Client: The target is the DUF2383 domain-containing protein from Halomonas.

Target sequence: MTAPLFALPRCDSDTLPQSQLLRLYQHELHELGRYRKLALGFLPGRQDISLVMALFGIECEERLDTLRHLLSQMMPHAERKIFTRQRAVGPMDTFPSQFFVNEDEGVRRLLTQALLDTQASFRFYEDQLRFCCTNEIRKSLHRFIEQNRVAQRIKEELLA

Starting minibinder: MEYLEKRKEKFKNDPPFKKLVKLIIKKADSSGPASEETIMKVLYLVFKNSEDLFAFLDPLLNA

In silico complex, binder last:
Amino acid sequence: MTAPLFALPRCDSDTLPQSQLLRLYQHELHELGRYRKLALGFLPGRQDISLVMALFGIECEERLDTLRHLLSQMMPHAERKIFTRQRAVGPMDTFPSQFFVNEDEGVRRLLTQALLDTQASFRFYEDQLRFCCTNEIRKSLHRFIEQNRVAQRIKEELLA
Amino acid sequence: MEYLEKRKEKFKNDPPFKKLVKLIIKKADSSGPASEETIMKVLYLVFKNSEDLFAFLDPLLNA
């Protein structure tokens, strides 16, 4: 009685390792854009914070390199698409309004938002652990989470 | 440190990069005390290459 129930398994793109890696990649591109905006926005008034944000951006680029490497092992053709589409995730916002931040309240507002984004990123990585299809992705997620936890502590210190 | 030296080499004679530095210095003139050297250091850390810089810079210049 099982033959009439032939429903071909649908390829659930959310559960495939390559789909997970692509979601992670897009997340890191978005995070990189946020840190770049912060680094430039703090640059003239709070260069100490600006440098910290730039270094978080470097960490994003390292995570992107990790994800690119994993994608190349699983989906060589997808890696080519990602390289040609990297500019599509570029800066999110225009700079002219509130381009530079030099007032204490503005600094605290942007740091608070950056902290909230870090917390959202932490929850995103934890949710991705529920989809872990390979040990390599799991290991990478744990590294990303630890980097994110350190970034959270640093932002909390800057706000104190 | 490795990232900074790699980035500096990629931007050594890069007219779009120099244009961004001048734009940021000009816009920062009334905003704070950052030196040109500090601005260049941050920009070297932020941008991977000239294409990356141009993609980011284009919306800023047209705003």

Consultant: Every structure and binding effect here is a computer prediction, with nothing measured.

Client: How does the starting binder fare with L43A and A55L?

Consultant: It comes out behind in the prediction. The binder's L43, in helix 3, only grazes target L40, while its A55, in helix 4, rests against target R87. The mutant cannot be placed reliably on the target, so the cause is unclear and neither substitution can be blamed alone.

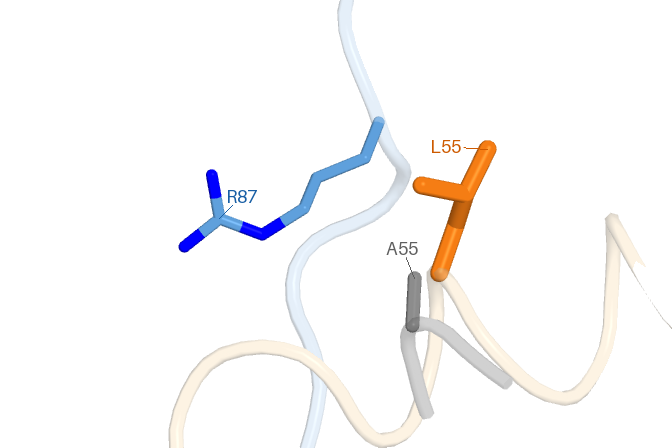
Binder substitution A55L near target R87, with the old side chain in gray, the new one in orange and the target's residues in blue. Dashes in these pictures mark polar contacts in a single prediction; the description keeps to bonds found in a majority of the models.

Client: What about A34L and I39W, both in helix 3?

Consultant: This pair is predicted to bind worse than the start. Binder A34 lies against target P44, sharing a backbone hydrogen bond with it, and I39 meets target L43. No dependable complex emerges for the mutant. Both substitutions add bulk, so crowding is a plausible reason.

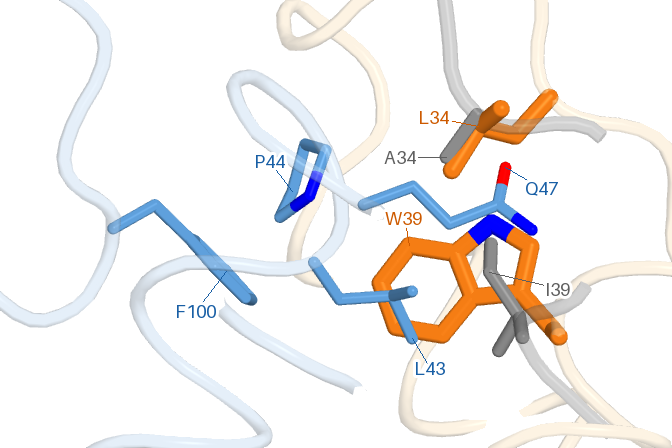
A34L and I39W with target L43, P44, Q47 and F100.

Client: And R7Y in helix 1, with G32F in the loop before helix 3?

Consultant: The prediction is about level, so the start remains the running best. Binder R7 forms a salt bridge with target E61, whereas Y7 finds no lasting partner. G32 only skims target P44 and G45, while F32 lies against target R46 and D48, and the binder shifts. A gain in the loop may offset the lost bridge.

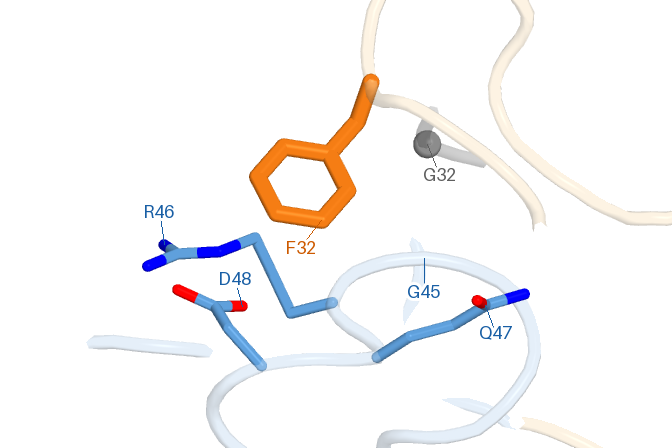
G32F with target G45, R46, Q47 and D48, the old binder superimposed on the new pose.

Client: Suppose that loop takes G32K, and helix 4 takes D52Y?

Consultant: Predicted binding hardly changes, and neither is kept. K32 touches target R46, though this brings two positive charges together. Binder position 52 trades a salt bridge with target R36 for contact with target R87 and A88. The binder moves, losing its R7 bridge but adding contacts with target P44 and F100, so gains and losses may cancel.

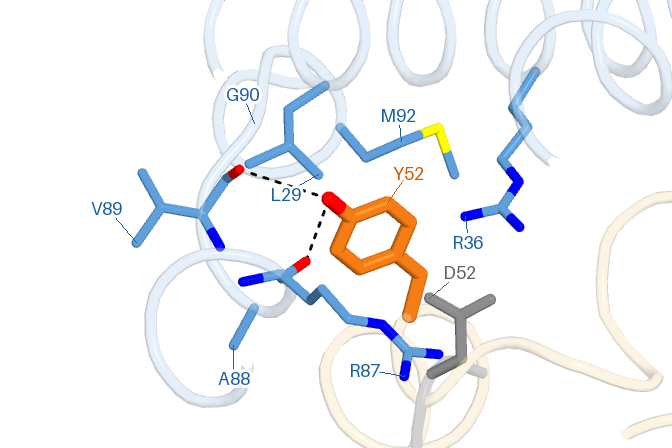
D52Y among target residues including R36, R87 and A88.

Client: What does Y3I do in helix 1?

Consultant: It comes out far ahead in the prediction and becomes the running best. Y3 contacts target I58 and E62, with a hydrogen bond to the latter; I3 keeps only I58. Elsewhere, binder V42 gains target S50 and binder K48 gains target E61, while hydrogen bonds to target P44 and Q47 disappear. A compact hydrophobic side chain may suit I58 better and let the binder settle differently.

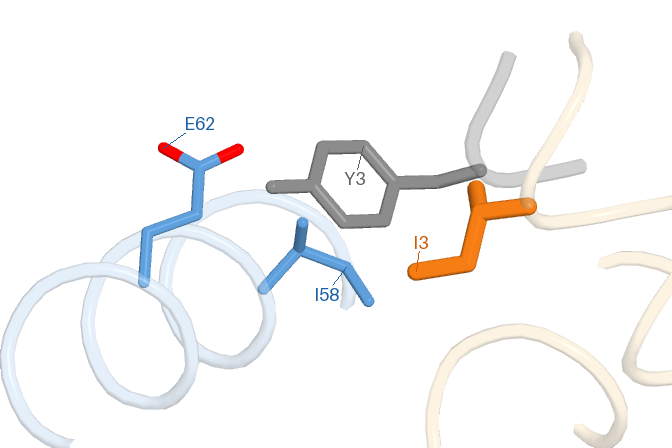
Y3I beside target I58 and E62.

Client: On top of Y3I, how about T38I in helix 3 and A63Q at the C-terminus?

Consultant: The mutant is predicted to bind better, and both substitutions carry forward. I38 leans on target Q47 as T38 does. The threonine has already lost its hydrogen bond there, so giving up the hydroxyl may cost little. Q63 brushes target M92 and T94, where A63 has no stable contact, and binder L23 picks up target F100. The credit cannot be divided between the two.

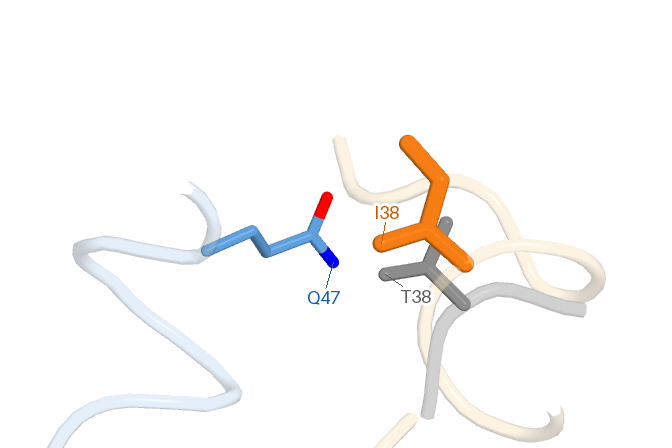
T38I next to target Q47.

Client: What happens with A28K, in the loop after helix 2?

Consultant: It falls behind the running best in the prediction. Alanine and lysine both touch target P44, but binder L23 loses target F100. A long, charged side chain perhaps fits less comfortably beside this nonpolar patch than a methyl group does.

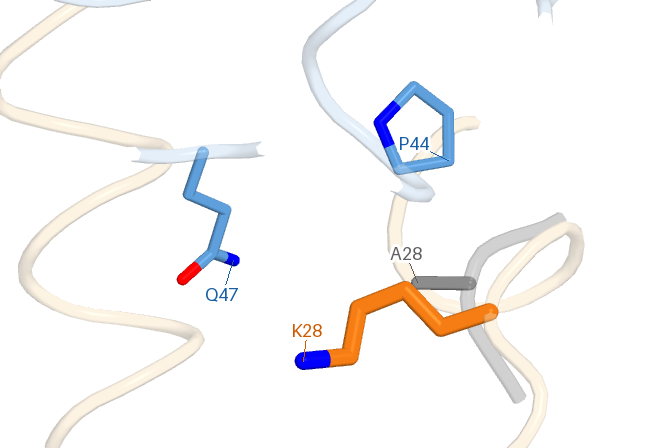
A28K with target P44 and Q47.

Client: And I24F in helix 2 together with V42P in helix 3?

Consultant: Predicted binding is far worse. F24 retains the isoleucine's contacts with target L43, P44 and F100 and adds L40; P42 retains target L43 and L51 and adds S50. Yet the binder shifts, and its L45 leaves target I58. Proline lacks the backbone amide hydrogen that a helix relies on, so it may distort helix 3, though the larger ring at 24 could also contribute.

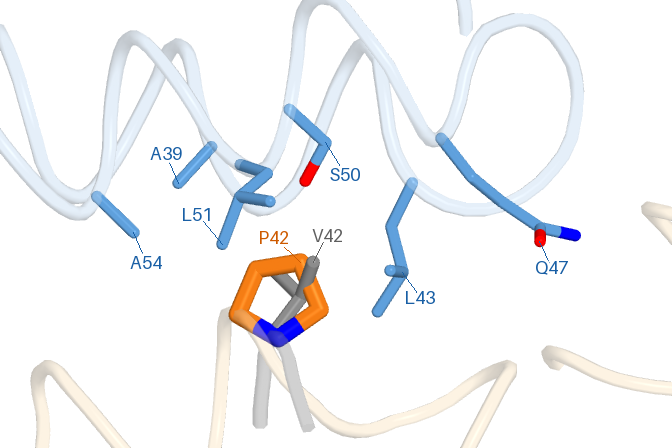
V42P with target residues including L43, S50 and L51.

Client: How does F56E, in helix 4, turn out?

Consultant: That mutant is predicted to bind worse. F56 sits against target L40 and M92, while E56 meets target P91 and F95 in a shifted complex. The salt bridge from binder D52 to target R36 also goes. These nonpolar surroundings probably favor an aromatic ring over a carboxylate, which is costly to take out of water.

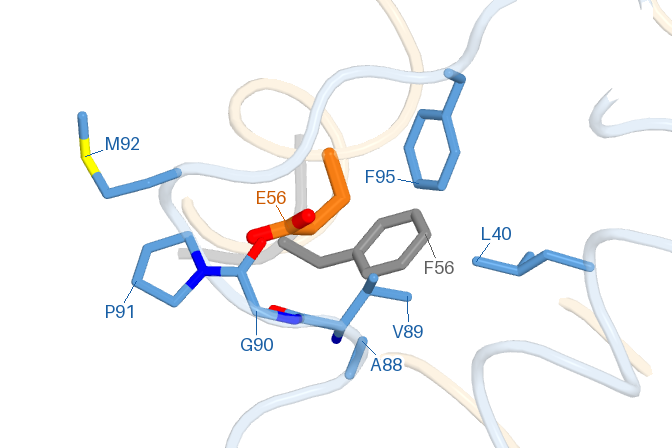
F56E with target residues including L40, P91, M92 and F95.

Client: What about V46E in helix 3?

Consultant: The prediction puts it far behind. V46 lies against target R36 and hydrogen-bonds to it through the backbone. E46 keeps both interactions, reaches target A39 and A54, and bonds to the A54 backbone. However, the binder moves, and its L23 and I24 both lose target F100. The new local contacts seem not to repay fitting a longer, charged side chain here.

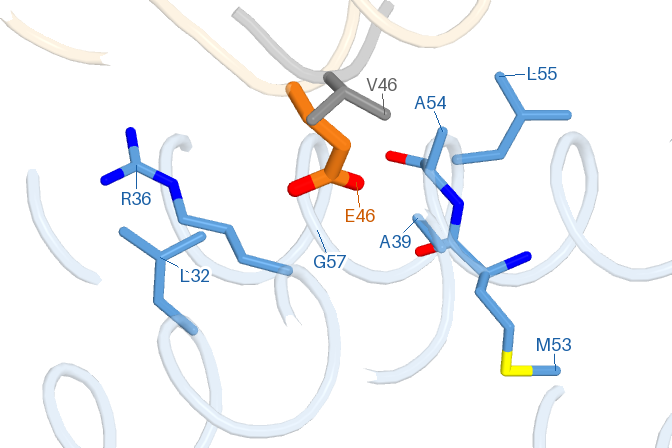
V46E amid target residues including R36, A39 and A54.

Client: And I39P, in the same helix?

Consultant: It is predicted to bind far worse. I39 contacts target L43, whereas P39 touches target Q47 instead, and binder L23 parts from target F100. The substitution gives up a hydrophobic pairing and may also strain the helix.

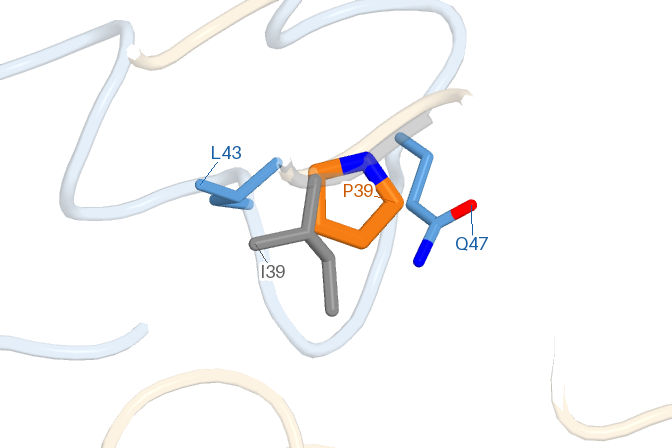
I39P near target L43 and Q47.

Client: What comes of two loop substitutions, S31Y and F47Q?

Consultant: Together they land far behind in the prediction. In the running best, S31 has no consistent target contact, and F47 rests on target L40. The mutant has no trustworthy placement. Replacing that ring with a polar amide could be the cost, but an effect of Y31 cannot be excluded.

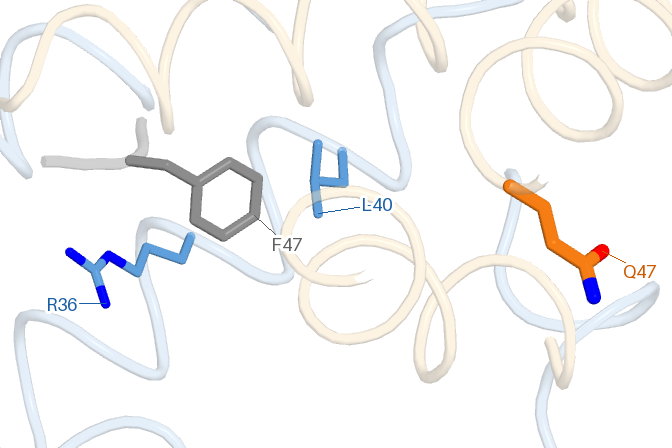
F47Q with target R36 and L40, the mutant superimposed on the earlier design's pose.

Client: Back at binder position 46, how does V46R do?

Consultant: Far worse binding is predicted. The valine's fit against target R36 gives way to a complex too uncertain to interpret. Repulsion between the arginines is possible, but glutamate also fares badly here, so the likelier lesson is that this site prefers something small and uncharged.

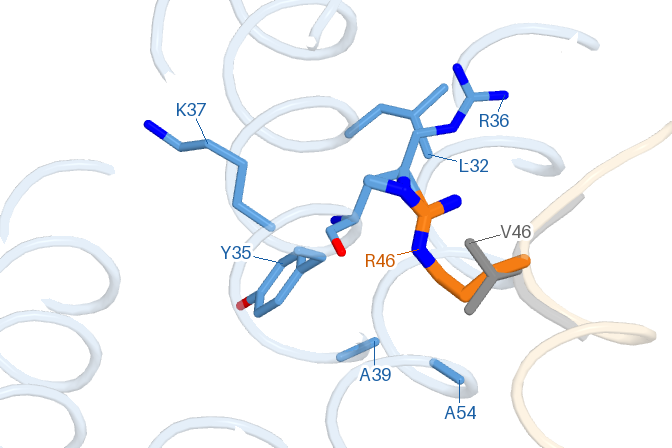
V46R with target residues including R36, K37, A39 and A54.

Client: And F56D in helix 4?

Consultant: It comes out far behind in the prediction. D56 forms a salt bridge with target R87, replacing the ring's contacts with target L40 and M92, and binder D52 loses its bridge to target R36. Both acidic substitutions at 56 suggest that hydrophobic coverage is worth more here than charge.

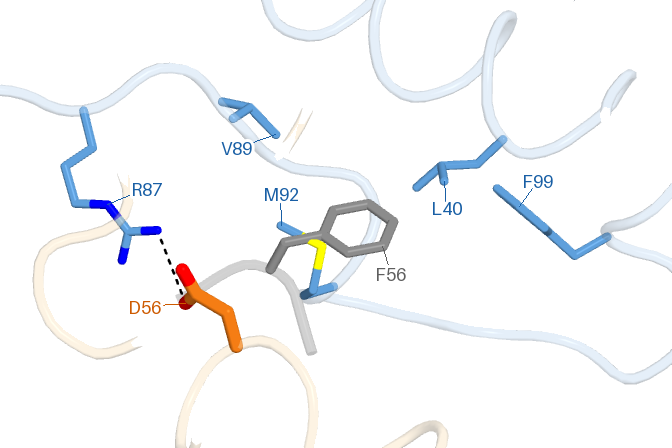
F56D with target residues including L40, R87 and M92.

Client: What does P59F do, further along that helix?

Consultant: This mutant is predicted to bind far better and takes over as the running best. P59 only just reaches target M92, whereas F59 settles against target F95 and F99. Binder K41 and V42 also gain target L51 and S50, respectively, although the bridge from binder D52 is lost. Joining the target's aromatic cluster probably helps, and removing a proline may steady helix 4.

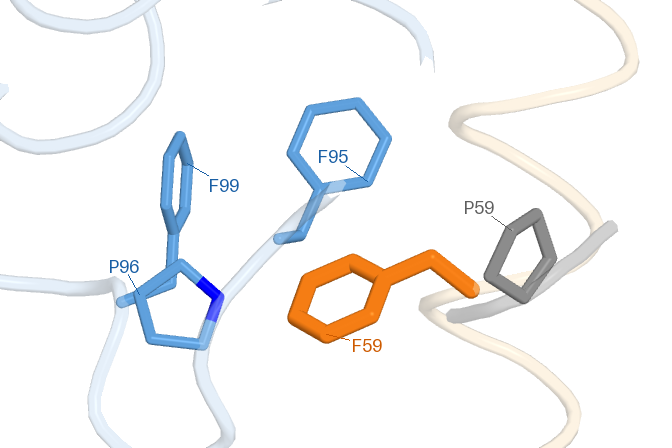
P59F with target F95, P96 and F99, the old binder superimposed on the new pose.

Client: With F59 in place, what about K48D in the loop after helix 3?

Consultant: The prediction is essentially unchanged, so K48 stays. The lysine sits near target R68, another positive charge. D48 makes a salt bridge with target R36 but lies near the negative target E61. Attraction and repulsion may roughly balance on this mixed surface.

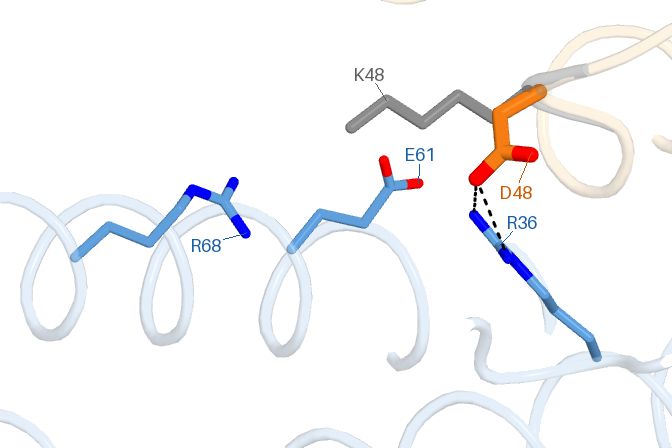
K48D with target R36, E61 and R68.

Client: How about R7K in helix 1?

Consultant: It drops far behind in the prediction. Both side chains form a salt bridge with target E61 and sit near the like charge of target R36, and binder I39 even gains target Q47. The contacts do not explain this result.

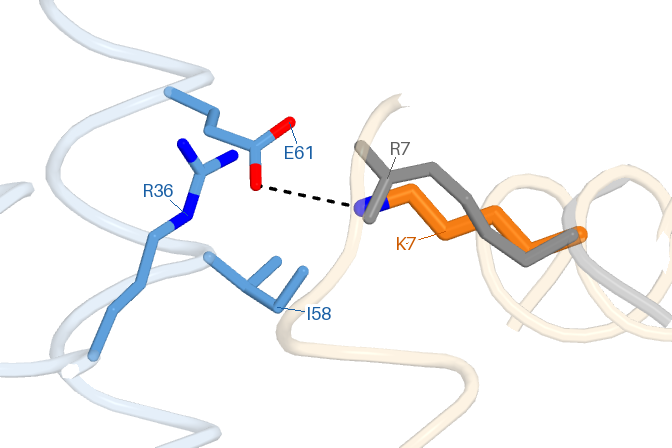
R7K beside target R36, I58 and E61.

Client: And L45K in helix 3?

Consultant: The mutant is predicted to bind far worse. L45 nestles against target A54 and I58, and with lysine no reliable arrangement is found. Putting a charge against those nonpolar side chains is the probable penalty.

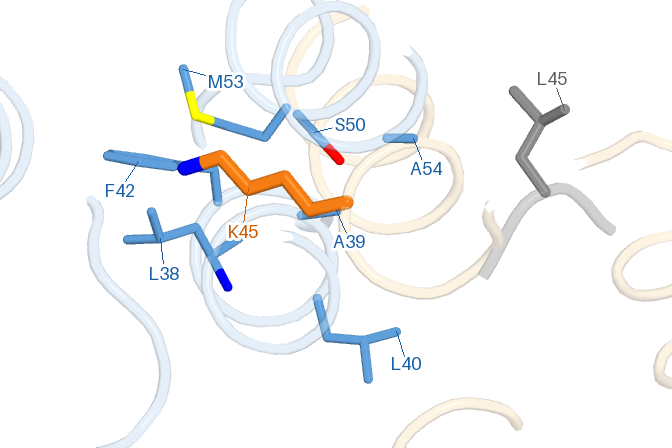
L45K with target residues including S50, M53 and A54, the mutant superimposed on the earlier design's pose.

Client: What is the effect of L60G in helix 4?

Consultant: In the prediction it trails the running best by a wide margin. L60 contacts target F100, while G60 makes a backbone hydrogen bond to target K37 in a rearranged complex. Binder I24 also loses target F100, though binder L20 and L23 reach target F95. Glycine removes a hydrophobic side chain and may loosen the helix as well.

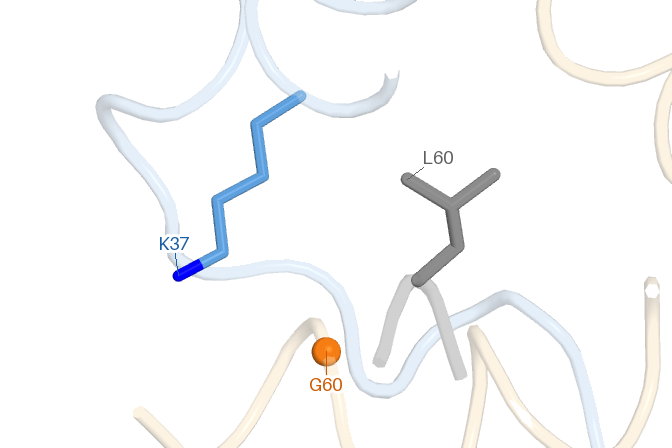
L60G with target K37, the old binder superimposed on the new pose.

Client: Which design is best overall?

Consultant: The one carrying Y3I, T38I, P59F and A63Q. It is predicted to bind far better than the start, and its interface is modelled with confidence.

Its sequence: MEILEKRKEKFKNDPPFKKLVKLIIKKADSSGPASEEIIMKVLYLVFKNSEDLFAFLDFLLNQ

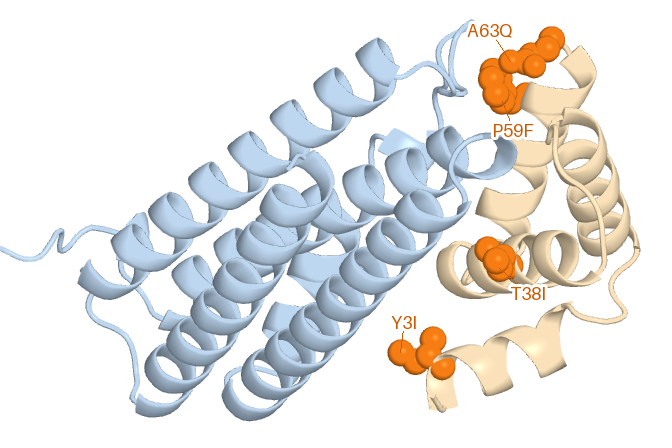
The whole final complex, with the target in pale blue, the binder in pale orange and the side chains that differ from the start as orange spheres.

Client: So what does this target want from a binder?

Consultant: The predictions favor well-fitted hydrophobic contact. In helix 4, that means aromatic rings at binder positions 56 and 59 against target F95 and F99, and leucine at 60 against target F100. Target I58 suits aliphatic partners, the binder's I3 and L45. Binder position 46 favors a small nonpolar residue such as valine beside target R36 and L40, position 39 isoleucine against target L43, and position 28 alanine over lysine at target P44. At binder position 7, arginine is favored over lysine opposite target E61.

The binder's I24, V42 and F47 also cover target L43 or L40, while its I38 meets target Q47 and its Q63 hydrogen-bonds to the backbone of target S97, though the evidence for these five comes only from paired substitutions.

The predictions argue against charges at binder positions 45, 46 and 56, proline within helix 3, and glycine at 60. They do not reward a new salt bridge or hydrogen bond that comes at the expense of those central hydrophobic contacts.